# Nanobody variants at an acidic patch of an ArsR family regulator

A glutamate at the center of three consecutive acidic residues marked the site on the target, a bacterial ArsR family transcriptional regulator. Beside it lay a nonpolar helical surface, and the starting nanobody reached across both.

Target sequence: MSFSEHAARDQRLVILQALEEDAGYSHNEHVLRSVLRAFGHAVSRDALRSQLAWLAEQGLIELEESSGVQVASLTPRGEDVATGAARVPGVARPRPGG

Starting nanobody: QVQLQESGGGLVQAGGSLRLSCAASERISDLRGIGWYRQAPGKEREFVATIMRSGIIVYADSVKGRFTISRDNAKNTVYLQMNSLKPEDTAVYYCAAIIHRDGERYGYWGQGTQVTVSS

The two are predicted to dock like this:
Amino acid sequence: MSFSEHAARDQRLVILQALEEDAGYSHNEHVLRSVLRAFGHAVSRDALRSQLAWLAEQGLIELEESSGVQVASLTPRGEDVATGAARVPGVARPRPGG
Amino acid sequence: QVQLQESGGGLVQAGGSLRLSCAASERISDLRGIGWYRQAPGKEREFVATIMRSGIIVYADSVKGRFTISRDNAKNTVYLQMNSLKPEDTAVYYCAAIIHRDGERYGYWGQGTQVTVSS
Repeated sequence: MSFSEHAARDQRLVILQALEEDAGYSHNEHVLRSVLRAFGHAVSRDALRSQLAWLAEQGLIELEESSGVQVASLTPRGEDVATGAARVPGVARPRPGG
Repeated sequence: QVQLQESGGGLVQAGGSLRLSCAASERISDLRGIGWYRQAPGKEREFVATIMRSGIIVYADSVKGRFTISRDNAKNTVYLQMNSLKPEDTAVYYCAAIIHRDGERYGYWGQGTQVTVSS
């Protein structure tokens, strides 16, 4: 598995965890980009949108657009992956105790 | 059930500062995703800042560099220091948090505190 594949899997987990830790289960792309940066992942807007599209295709999030800004919302399956109750091969596994 | 109580709102001139407090009825170390949201009249509620359970702090772009979130576990309180306030910051500010208990996830919101920034 390449370095970029490891990074993508970790970024996907971080996104899901950030959404799970939100009281409304939702963040816009600007917030999510800031989360990734705080975890050491500097990603472009297009790279983030590619990760969001992938997560949406897997049924882990839902995407909406509001005034040109993507908003991601966590699905029940996405919540299970974020907490470690389920596994998806393209998402890194959370540490015990989350 | 967790109760969250905001305080510290008020009227302030542009360029001024306010510090909001959120007192929790549970240990804040047992809460996750504790943070601040705001809602201006006629607008949807928006994210302001949060402390993730990892300890990482995240801000909305609109407040980065001006607002600072912090916590005091001994006082069971989370703070939002708001500097360089602008009229656009006028809103009701809400504290929110999550607790996992007995295998269930619960989200809680405070009643809100009004912040008004005059030009």

All structures and binding outcomes here came from computation, not experiment. Residues are numbered sequentially along each chain, without an antibody scheme, and each trial was compared with the parent, the best design up to that point.

## Trial 1: I98H

The CDR3 mutation I98H was expected to help, and was kept. The isoleucine had rested against target Glu21, Asp22 and Ala23. Histidine retained only Glu21, but binder Tyr37 gained packing and a backbone hydrogen bond with target Ala23, which may have supplied the benefit.

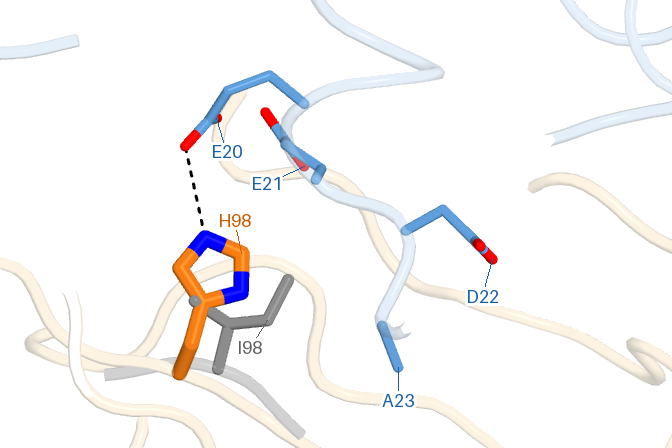
I98H beside target Glu20, Glu21, Asp22 and Ala23, with the old side chain gray, the new one orange and target residues blue. These views use one predicted model apiece and draw its polar contacts as dashes; the description keeps to bonds found in a majority of the models.

## Trial 2: H100R

With H100R, also in CDR3, the nanobody was predicted to bind more tightly and became the parent. Histidine had offered a hydrogen bond to target Glu20. Arginine formed salt bridges with target Glu20 and Glu79 and touched Thr83, so its length and charge seemed to suit this acidic surface.

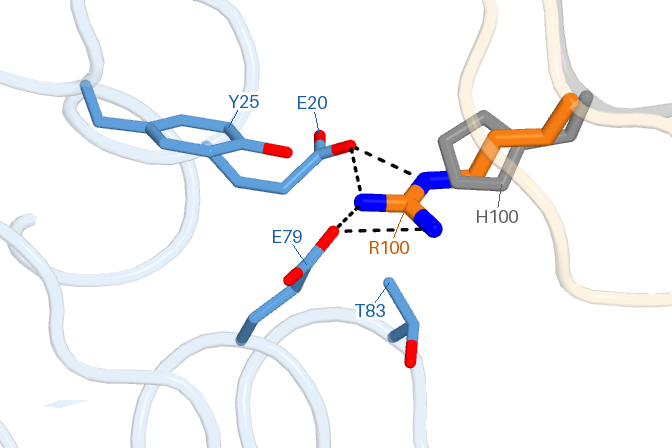
H100R with target Glu20, Tyr25, Glu79 and Thr83.

## Trial 3: H98I

The reversion H98I was expected to make little difference, so histidine stayed. Isoleucine recovered its packing against target Asp22 and Ala23 but lost a hydrogen bond that histidine now made to Glu20. With binder Arg100 present, these interactions apparently balanced.

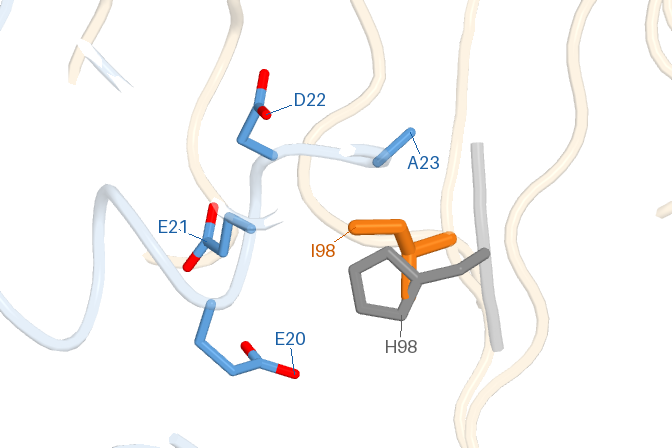
H98I with target Glu20, Glu21, Asp22 and Ala23.

## Trial 4: M52Y

In CDR2, M52Y was predicted to be severely damaging. Methionine had nestled among target Ala18, Glu21 and Phe39. Tyrosine kept those partners and added Val35, but binder Ser54, His98 and Arg100 each lost an interaction. The rigid ring may have shifted the surrounding interface.

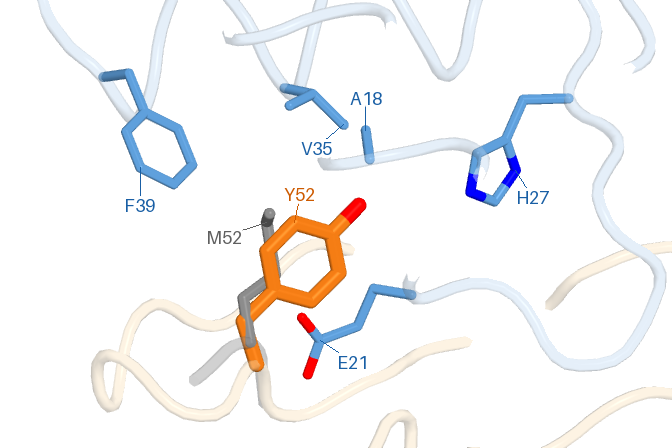
M52Y with target Ala18, Glu21, His27, Val35 and Phe39.

## Trial 5: G33S

G33S, in CDR1, was expected to reduce affinity sharply. Glycine had only grazed target Glu21, whereas serine hydrogen-bonded to its backbone, and binder Arg100 lost packing against target Glu20. These changes hardly explained so large a penalty; the loop perhaps needed glycine's small size or backbone freedom.

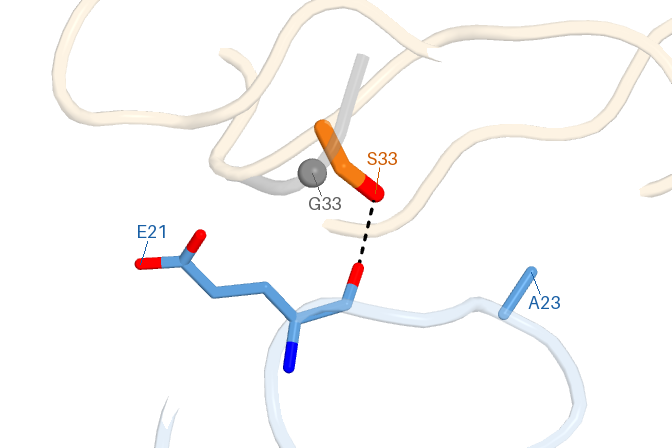
G33S with target Glu21 and Ala23.

## Trial 6: R100E

Reversing a CDR3 charge with R100E was expected to hurt. The salt bridges to target Glu20 and Glu79 disappeared, and the new glutamate found no stable partner, probably because those same carboxylates repelled it.

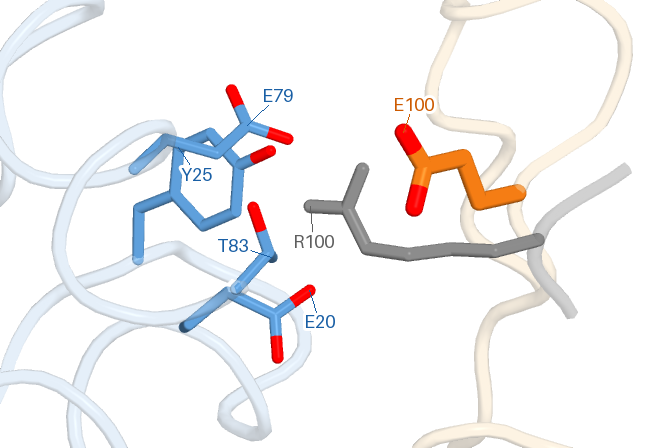
R100E with target Glu20, Tyr25, Glu79 and Thr83.

## Trial 7: R105I

The R105I variant was predicted to bind far more weakly. This CDR3 arginine had hydrogen-bonded to target Tyr25 and the backbone of Glu20 and Asp22, which an isoleucine side chain cannot do. The variant could not be placed reliably on the target, so its contacts remained uncertain.

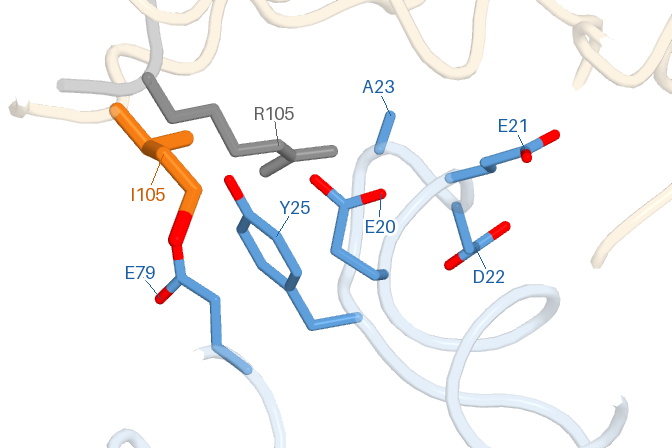
R105I with target Glu20, Glu21, Asp22, Ala23, Tyr25 and Glu79.

## Trial 8: H98A

H98A was expected to enhance affinity, and was carried forward. Alanine gave up histidine's hydrogen bond to target Glu20 and only brushed the acidic stretch, while binder Tyr37 lost some contacts.

In exchange, binder Met52 reached target Gln17, binder Asp61 formed a salt bridge with target Arg37, and binder Arg105 hydrogen-bonded to the backbone of target Leu74. Less bulk at the base of CDR3 may have let the nanobody settle differently.

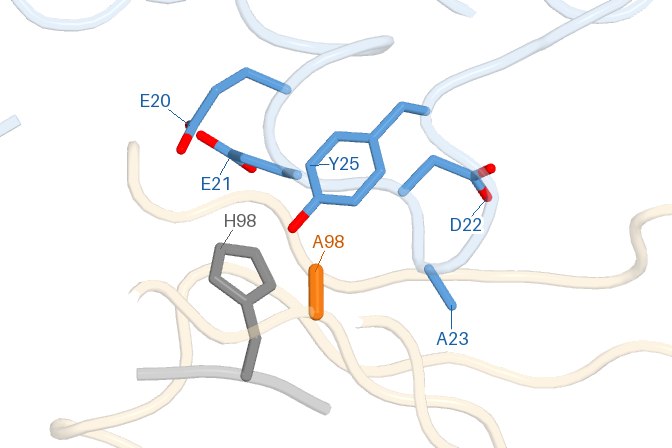
H98A with target Glu20, Glu21, Asp22, Ala23 and Tyr25.

## Trial 9: Y106K

Further along CDR3, Y106K was predicted to be tolerated without gain, leaving the parent in place. A backbone hydrogen bond to target Tyr25 was lost. Neighboring binder Arg105 traded target Leu74 and Glu79 for Glu20, Asp22 and Ala23, possibly compensating.

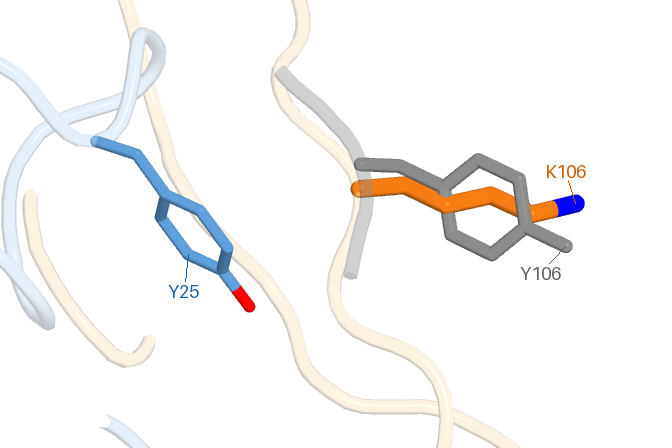
Y106K with target Tyr25.

## Trial 10: M52K

M52K was expected to hurt badly. Lysine hydrogen-bonded to target His27 and the Ala18 backbone but abandoned methionine's packing against Gln17, Ala18 and Phe39. Binder Arg53 and Ser54 also lost contacts. Despite the acids nearby, this largely nonpolar spot seemed a poor home for a charge.

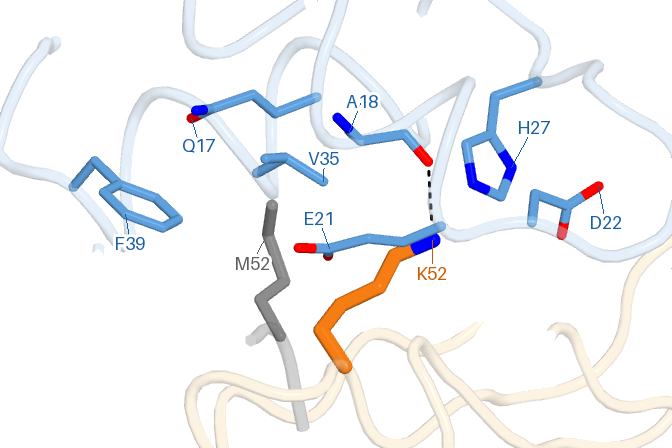
M52K with target Gln17, Ala18, Glu21, Asp22, His27, Val35 and Phe39.

## Trial 11: G107A

Weaker binding was predicted for G107A in CDR3. Glycine had skimmed target Ala23 and Tyr25, and the added methyl pressed against Ala23. It may have acted as a wedge, since binder Met52, Ser54 and Arg105 lost their respective contacts with target Gln17, Phe39 and Leu74.

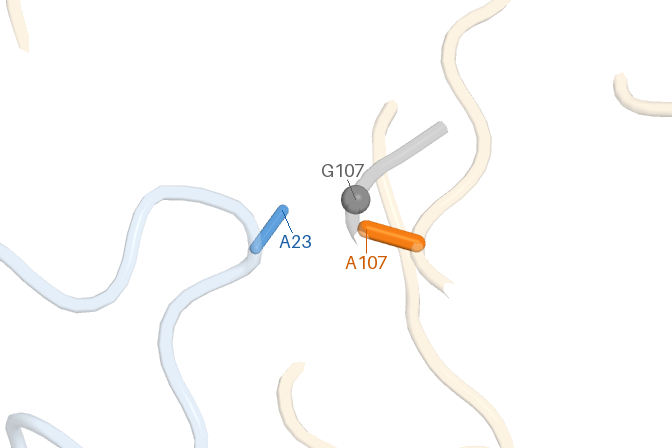
G107A with target Ala23.

## Trial 12: I99A

I99A was expected to leave affinity about the same, and was not kept. This CDR3 isoleucine had scarcely reached target Tyr25, so there was little packing to lose. Alanine made a backbone hydrogen bond with that tyrosine.

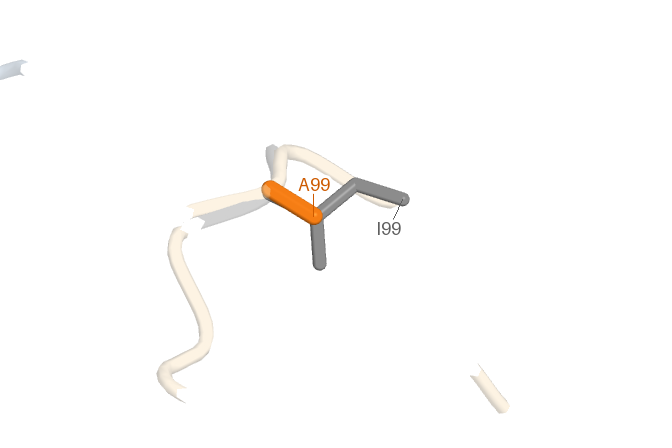
I99A, with no target residue close enough to show.

## Trial 13: M52F

A large loss of affinity was predicted for M52F. Phenylalanine exchanged target Gln17 for Val35, and binder Lys64 came near the like-charged target Arg37. Since tyrosine had fared similarly, the ring itself was a likelier problem than the hydroxyl.

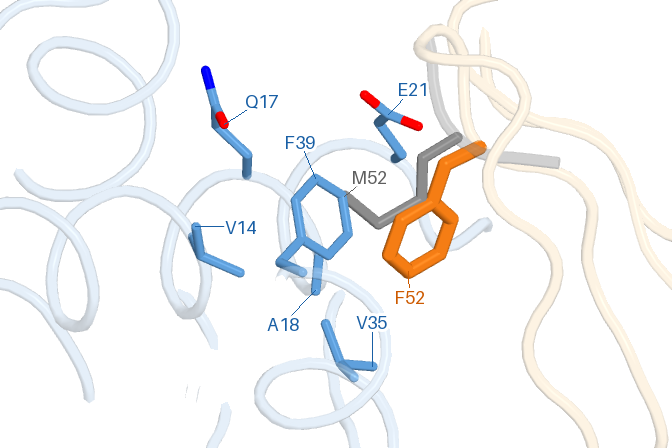
M52F with target Val14, Gln17, Ala18, Glu21, Val35 and Phe39.

## Trial 14: R32H

The CDR1 mutation R32H was predicted to be damaging. Arginine had lain against target Glu20 and formed a salt bridge with it. Histidine, shorter and mostly neutral, merely brushed Glu21. Binder Arg100 picked up a bridge to target Glu20, apparently without making up the loss.

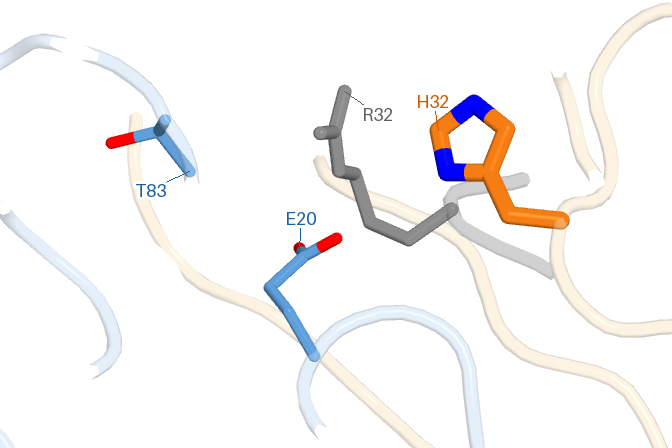
R32H with target Glu20 and Thr83.

## Trial 15: I99G

Removing the side chain with I99G was predicted to be neutral, and the parent stood. Like alanine, glycine made a backbone hydrogen bond with target Tyr25, again suggesting that the isoleucine contributed little.

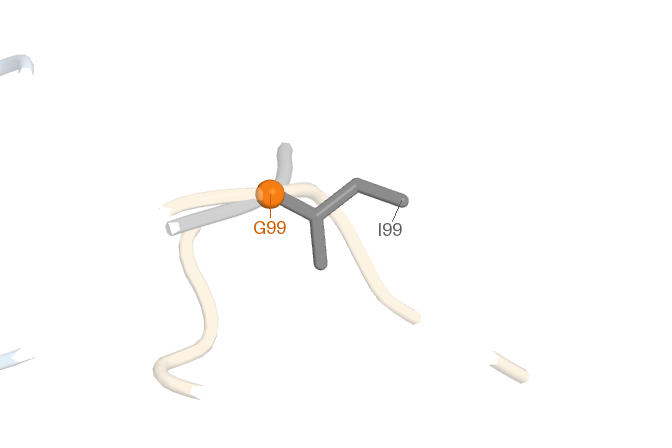
I99G, with no target residue near enough to draw.

## Trial 16: I34L

I34L, in CDR1, was expected to reduce affinity. Isoleucine had made only glancing contact with target Glu21, and leucine had no lasting partner. The effect was probably indirect, through altered loop support, as binder Met52, Ser54 and Arg105 each lost a contact.

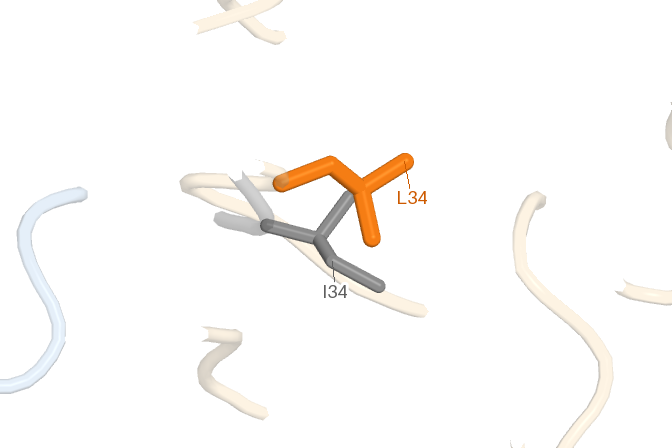
I34L, with no target residue in drawing range.

## The resulting design

The best design came from trial 8. It differed from the start by I98A/H100R and was predicted to bind far more tightly, with a confidently modelled interface.

Final nanobody: QVQLQESGGGLVQAGGSLRLSCAASERISDLRGIGWYRQAPGKEREFVATIMRSGIIVYADSVKGRFTISRDNAKNTVYLQMNSLKPEDTAVYYCAAAIRRDGERYGYWGQGTQVTVSS

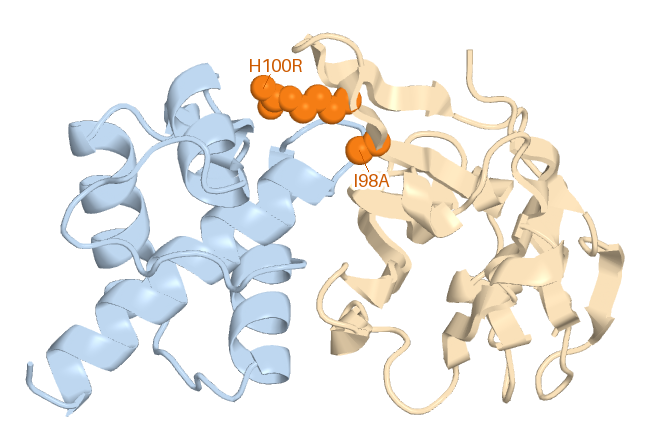
The final complex, with the target pale blue, the binder pale orange and the I98A/H100R side chains as orange spheres.

## What this target wants

The predictions favored long, positive side chains facing the target's acids: binder Arg32 at target Glu20, and binder Arg100 and Arg105 at target Glu79, with Arg105 also lying against target Tyr25. Histidine at binder position 32 or 100, glutamate at 100 and isoleucine at 105 all fared worse.

Against target Ala18 and Phe39, they favored flexible, nonpolar Met52 over aromatic rings or lysine. Binder Phe47, Ile56 and Val58 extended the packing, while Tyr37 and Asp61 supplied polar links, although none of these was varied.

Small residues were preferred at several binder positions close to the acidic stretch: alanine at 98 and glycine at 33 and 107. Binder Ile34 was better left alone despite its slight contact, whereas positions 99 and 106 accepted the substitutions tried without predicted gain.